Fitting a nanobody to the universal stress protein UspA

A phenylalanine on a strand of UspA, a universal stress protein from Thermoplasmata, offered its aromatic ring to a nanobody, amid a site that also took in loops and charged helical residues. None of these nanobodies was made or assayed, so every structure and outcome is a prediction.

Target sequence: MIQNIMVAVDGSDNNKVAVDYAIDLAKRYGAKLTAVTVFDAAKNEGMNYQKELVQETNDKNLAYAVAKASEMGYPLSTVQSFGNPAHCLLEISKDYDLIVCGNLGRSGFARLMLGSVSEKLVRFAHCPVYVARVKTD

Starting nanobody: EVQLVESGGGLVQTGGSLRLSCTASGSLSSLNELGWYRQVPGTQYELVAGIFSRGGTFYEDSVKGRFTISRDNAKNTLYLQMNSLKPEDTGMYYCAGFDAEEVTVSWGQGTQVTVSS

A model of the two together, with the target as the first chain:
């Protein structure tokens, strides 16, 4: 049933927790694991950004997942997209059996709420959504 | 590098319609994601509508039911049909495309849309 897992990454600390859980889940299911990042032009100065910024930002967002998967010896694929994060992740997720995401994203300012991307994924994804969060005391 | 050129902007009254076009210098089908962004000067860009290479579409909540994104690969053109226009739709509209292989974004110069009361 679960054979193809994606993890949404934006380089935040909450995302690192999501990556850790995604690798563990992929190992348990024997599933393919793909890290997905979305470049949001509205958040990155839009029209005036430099091409190097897109590559550098995506590399930064993916760095933890790539390093952690390599450290654990688990194969990881990567996917890069451009646009609205929630909508891109929902569209990409059509090829996956499970989405792993953090409870807050790069803009994670609402401690009392699920982040806007995670909320849309939970509401509208066609497959199960695993929302990872840091354990609290 | 694909160059994008927008056209079709202009002045229109509330309730009117406009059709924006975005013509590509290279193959439009080589771009994995395409979209229309808009900006009122001094504000952030807003992704208004997008279309994925596999045909899926996205619309910002404020334009759903009024705007339609489409593409014609034979003409190398992306379209935005804008109906029931409101003053809040006023802004500079930009076409953008993303090449996932090269990890590059192409932007047009923009076309102005002005919706009068």
């Amino acid at each position: 049933m679960i054979q193809n897992i994606m993890v949404a990454v934006d380089g935040s600390d909450n995302n690192k927790v999501a990556v850790d859980y995604a690798i563990d889940l992929a190992k348990r299911y024997g599933a393919k694991l793909t890290a997905v990042t979305v470049f949001d032009a509205a958040k990155n100065e839009g029209m005036n950004y430099q091409k190097e910024l897109v590559q550098e930002t995506n590399d930064k967002n993916l760095a933890y997942a790539v390093a952690k998967a390599s450290e654990m010896g688990y194969p990881l694929s990567t996917v890069q997209s451009f646009g609205n994060p929630a909508h891109c992740l929902l569209e990409i997720s059509k090829d996956y059996d499970l989405i792993v995401c953090g409870n807050l994203g790069r803009s994670g300012f609402a401690r009392l709420m699920l982040g806007s991307v995670s909320e849309k994924l939970v509401r509208f994804a066609h497959c199960p959504v695993y929302v990872a969060r840091v354990k609290t005391d | 590098e694909v160059q994008l050129v927008e056209s079709g902007g202009g002045l229109v009254q509330t309730g009117g319609s406009l059709r924006l076009s975005c013509t590509a210098s290279g193959s439009l089908s080589s771009l994995n994601e395409l979209g229309w962004y808009r900006q009122v000067p001094g504000t952030q860009y807003e992704l208004v509508a997008g279309i994925f290479s596999r045909g899926g579409t996205f619309y910002e909540d404020s334009v759903k039911g009024r705007f339609t994104i489409s593409r014609d690969n034979a003409k190398n053109t992306l379209y935005l049909q804008m109906n029931s226009l409101k003053p809040e739709d006023t802004g500079m509209y930009y076409c953008a495309g993303f090449d996932a292989e090269e990890v590059t974004v192409s932007w047009g110069q923009g076309t102005q849309v002005t919706v009068s009361s």

Numbering ran sequentially along each chain, without an antibody scheme. That phenylalanine, target Phe82, met the binder's framework Tyr37 and its CDR3 residues Phe98 and Val105. Binder Tyr45, Tyr94 and Trp107 gathered around target Met47, while Phe52, Arg54 and Phe58 of CDR2 faced the target helix bearing His87, Cys88, Glu91 and Asp95. Each mutant added two binder substitutions to the best design so far.

Phe98Met with Val105Ile underperformed the starting design in silico by a wide margin. Both original side chains had rested on target Phe82, with Phe98 also covering target Gln80 and Ser81. The mutant could not be placed reliably, so its contacts were unknown.

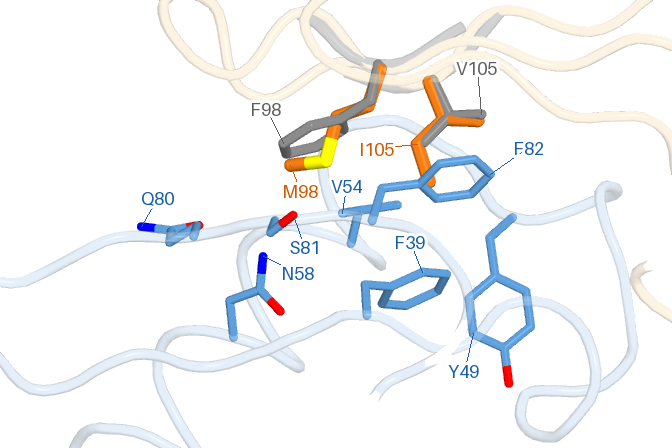
Phe98Met and Val105Ile, with old side chains gray and new ones orange, near target residues in blue, including Tyr49, Gln80 and Phe82. Each close-up shows one of several predicted models, with close polar atoms joined by dashes; the description keeps to bonds found in a majority of the models.

Phe52Leu with Val103Leu also gave a much poorer predicted binder. Phe52 had lain against target Cys88 and Glu91, and Val103 against target Gln55 and Gln80. No trustworthy complex emerged to show what either leucine did.

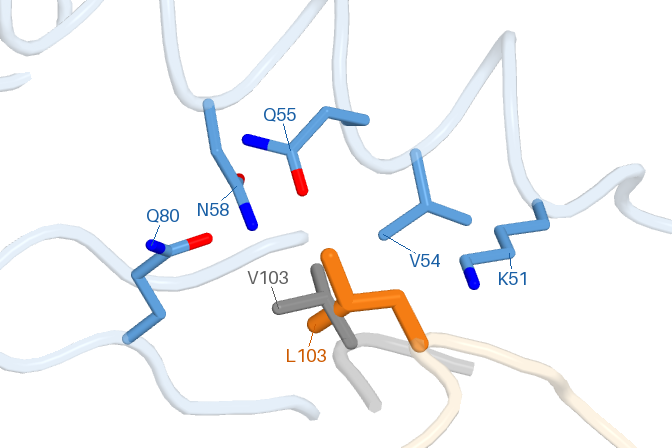
Val103Leu near target Val54, Gln55 and Gln80.

With Phe52Trp and Phe98Tyr, predicted affinity fell. The tryptophan touched target His87 and Cys88 but left Glu91, and the tyrosine kept only Phe82 on the target strand. Binder Arg54 also lost its hydrogen bond to the backbone of target Glu91. Being aromatic was apparently not enough, and ring shape may have mattered too.

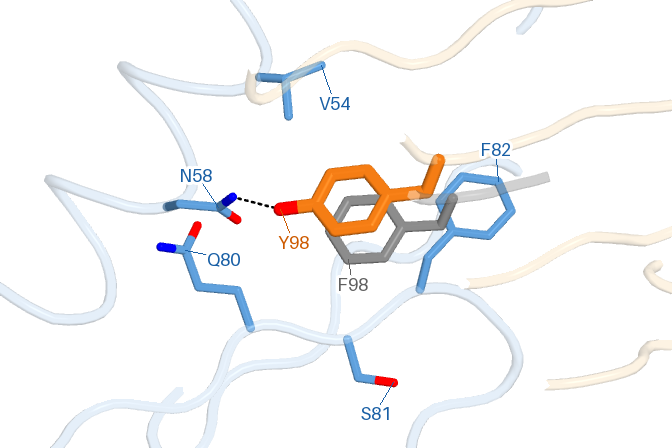
Phe98Tyr beside target Gln80, Ser81 and Phe82.

Gly56Ser with Glu101Thr came out ahead in the prediction. In CDR2, glycine had only grazed target Glu91, whereas serine hydrogen-bonded to target Glu91 and Lys94, as suits a hydroxyl that can both donate and accept. Position 101 in CDR3 had no lasting contact in either form, making the serine the likelier, though unproven, cause. Both substitutions were carried forward.

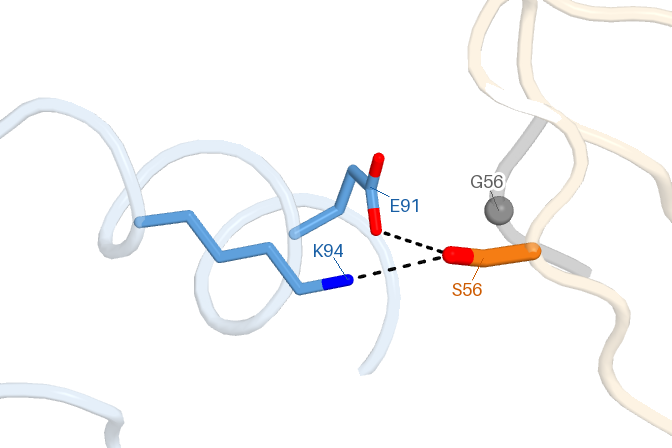
Gly56Ser beside target Glu91 and Lys94.

Glu33Lys with Tyr59Trp made the modelled interaction far weaker than in the best design so far. Glu33 in CDR1 had hydrogen-bonded to target Ser81, while Tyr59 in CDR2 merely brushed target His87. Charge reversal may have disrupted that bond, but the mutant's placement was too uncertain to tell.

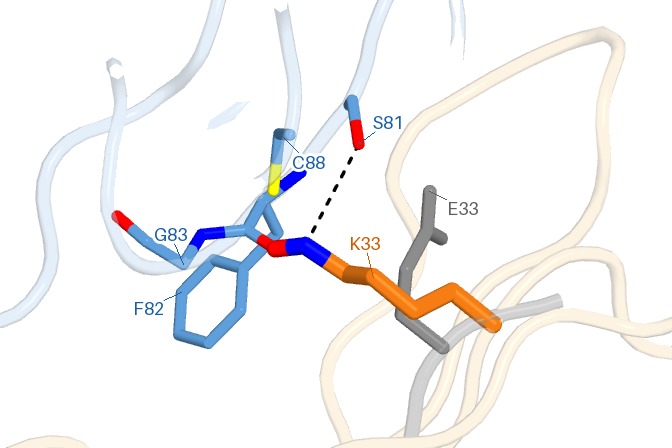
Glu33Lys near target Ser81, Phe82 and Gly83.

Phe52Ile with Phe98His sent predicted affinity sharply down. One phenylalanine had covered target His87, Cys88 and Glu91, the other the target strand. Isoleucine lacks a flat ring and histidine is smaller and more polar, but no dependable structure showed how they sat.

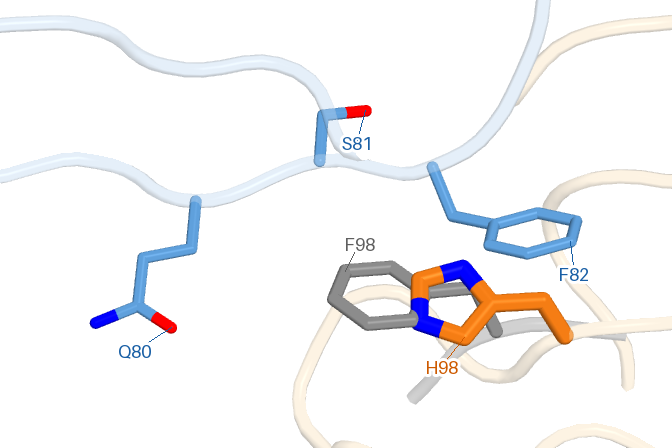
Phe98His beside target Gln80, Ser81 and Phe82.

Phe58Met with Thr104Ser underperformed in silico. Methionine kept the contact with target His87 and added Asn84, while serine in CDR3 gave up threonine's contact with target Lys51. Losing either the ring or the threonine methyl group could have been responsible.

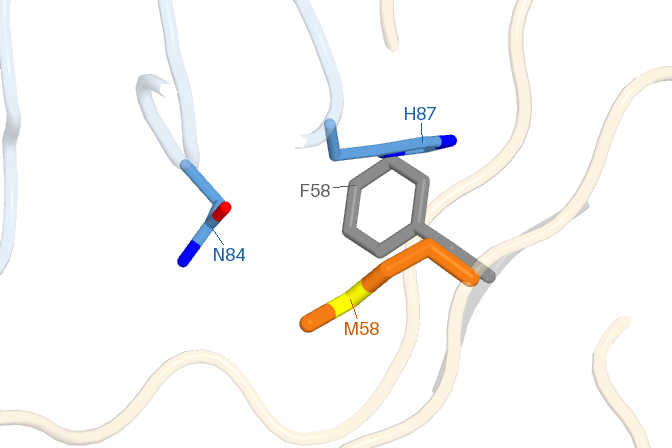
Phe58Met beside target Asn84 and His87.

Leu34Met with Phe58Tyr produced a better predicted binder. Tyrosine kept a ring against target His87, added contact with target Asn84 and hydrogen-bonded to that residue's backbone. Elsewhere, binder Glu33 settled against target Ser81, and binder Ala96 against target Phe82. The new hydroxyl offered a plausible explanation, although position 34 in CDR1, without steady target contact before or after, could have acted indirectly. Both substitutions joined the best design so far.

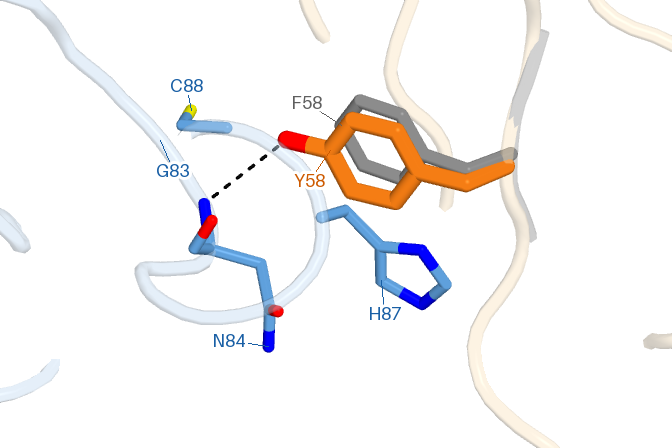
Phe58Tyr near target Gly83, Asn84 and His87.

Leu28Ile with Ala100Gln left predicted affinity essentially unchanged. Position 28 in CDR1 engaged the target in neither form, and position 100 in CDR3 only skimmed the surface around target Gln80. Some contacts disappeared at no evident cost, including that of binder Thr104 with target Lys51. The pair was not kept.

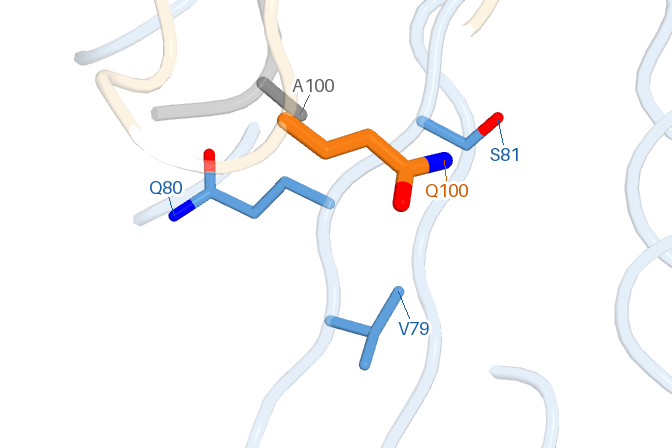
Ala100Gln near target Val79, Gln80 and Ser81.

Ser56Asn with Ala96Lys came out far behind in the prediction. Asparagine lost serine's hydrogen bonds to target Glu91 and Lys94. In CDR3, lysine stayed against target Phe82 and bonded to the backbone of target Ala41, but binder Tyr58 lost its bond to target Asn84. The missing bonds, or crowding by the long lysine, may have outweighed the gain.

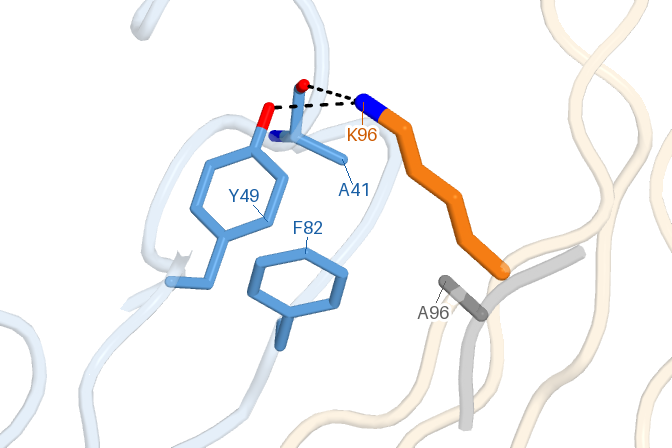
Ala96Lys among target Ala41, Tyr49 and Phe82.

After Phe52Asn and Val105Leu, the modelled interaction got weaker. Asparagine traded broad contact with the helix for a hydrogen bond to target Glu91, while binder Arg54 lost its hydrogen bond and salt bridge to that residue. Leucine retained target Tyr49 and Phe82 and added Val54, which suggested that the trouble lay at position 52.

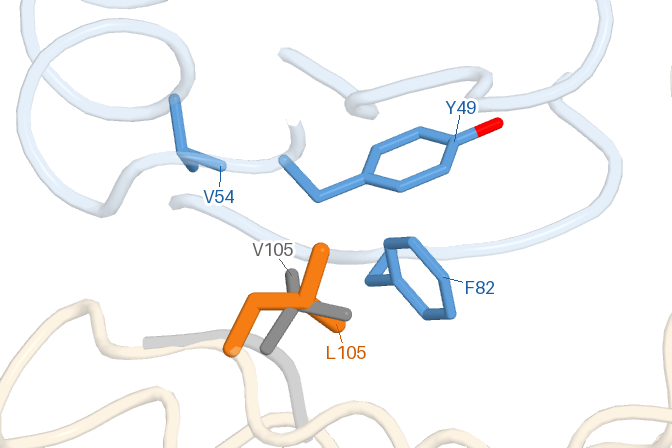
Val105Leu among target Tyr49, Val54 and Phe82.

Tyr58Phe with Val103Phe was a far poorer predicted binder. Without its hydroxyl, residue 58 let go of target Asn84 and kept only His87. The bulkier residue 103 held target Gln80 but lost Gln55, and a hydrogen bond from binder Trp107 to target Tyr49 vanished. This was consistent with a useful hydroxyl at 58, without isolating its effect.

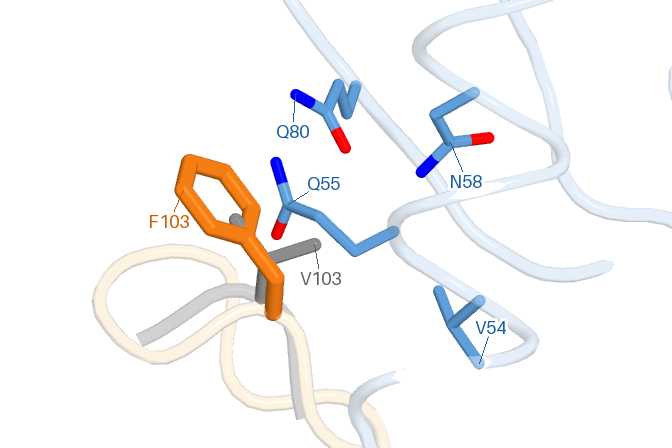
Val103Phe near target Val54, Gln55 and Gln80.

Predicted affinity fell steeply with Tyr58Leu and Phe98Ser. The pair removed one ring from target Asn84 and His87 and another from the target strand. No credible bound arrangement was found, perhaps because both patches lost support together.

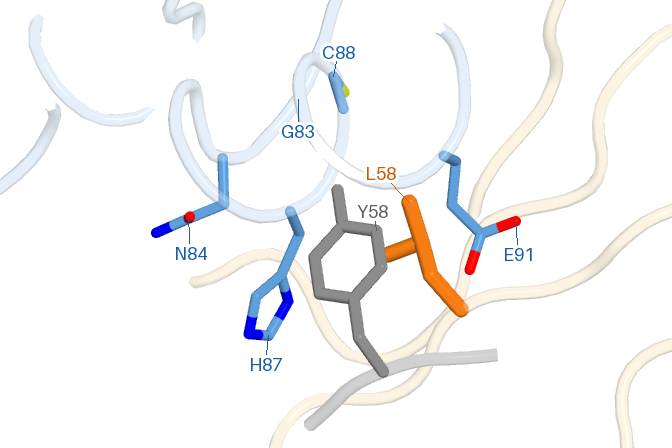
Tyr58Leu near target Asn84, His87 and Cys88.

Phe52Thr with Tyr58Leu heavily underperformed in silico. Threonine scarcely reached target His87 and Glu91, and leucine touched target Asn84 and His87 without tyrosine's hydrogen bond. Binder Arg54 again lost its bonds to target Glu91. The smaller side chains seemed unable to hold CDR2 as closely against the helix.

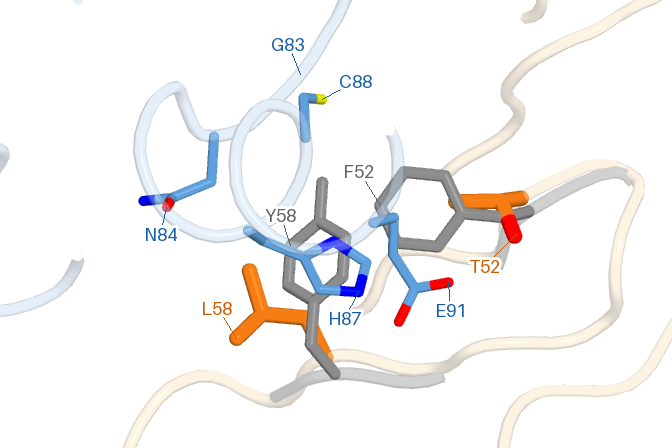
Phe52Thr and Tyr58Leu near target Asn84, His87, Cys88 and Glu91.

Glu33Asp with Phe52Trp greatly weakened the modelled interaction. Aspartate kept the hydrogen bond to target Ser81 and added one to the backbone of target Phe82. Tryptophan, however, again left target Glu91, binder Arg54 lost its bonds to that glutamate, and binder Ser56 lost its bond to target Lys94. The larger ring may have displaced its CDR2 neighbors.

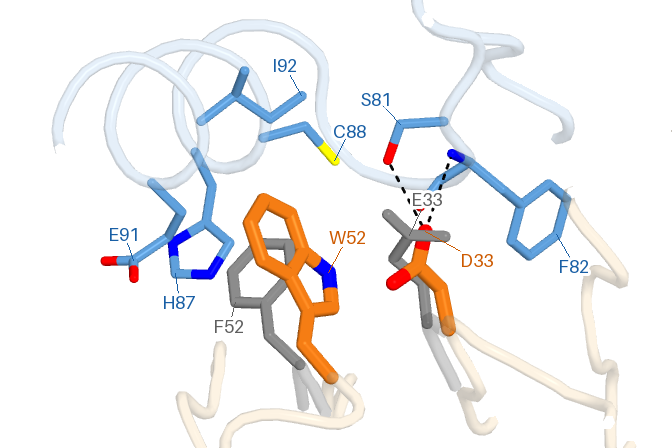
Glu33Asp and Phe52Trp near target Ser81, Phe82, His87 and Glu91.

Arg54Asn with Phe98Tyr fell far behind in the prediction. Neutral asparagine hydrogen-bonded to target Glu91 but could not replace arginine's salt bridges to target Glu91 and Asp95. Tyrosine at 98 once more lost target Gln80, so either substitution could have contributed.

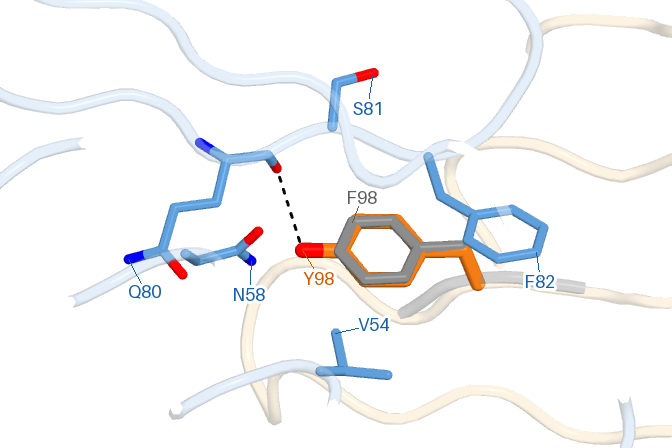
Phe98Tyr near target Asn58, Gln80, Ser81 and Phe82.

The best design overall carried Leu34Met, Gly56Ser, Phe58Tyr and Glu101Thr. It far outperformed the starting nanobody in silico, and its interface was modelled with confidence.

Final sequence: EVQLVESGGGLVQTGGSLRLSCTASGSLSSLNEMGWYRQVPGTQYELVAGIFSRGSTYYEDSVKGRFTISRDNAKNTLYLQMNSLKPEDTGMYYCAGFDATEVTVSWGQGTQVTVSS

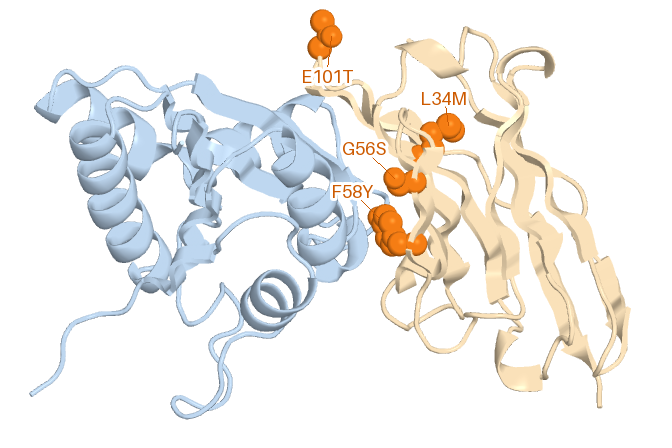
The whole final complex, with the target pale blue, the binder pale orange and side chains that differ from the start as orange spheres.

Against this target, the predictions favored a hydrophobic surround for target Phe82, built from binder Tyr37, Ala96, Phe98, Val105 and Trp107, with framework aromatics covering target Met47. Along the same strand, binder Glu33 bonded to target Ser81 and a compact Val103 met target Gln80. On the helical side, they favored phenylalanine at binder position 52, arginine at 54 for target Glu91 and Asp95, serine at 56 for target Glu91 and Lys94, and tyrosine at 58 for target His87 and the Asn84 backbone.

The predictions disfavored every mutant that replaced binder Phe52 or Phe98, even with another aromatic residue. They also went against mutants with lysine at 33 or 96, larger residues at 103, asparagine at 54 or 56, or no ring at 58. Because substitutions came in pairs, these preferences remained inferences, but the favored pattern was to preserve the existing rings and add hydroxyl groups where polar target atoms lay within reach.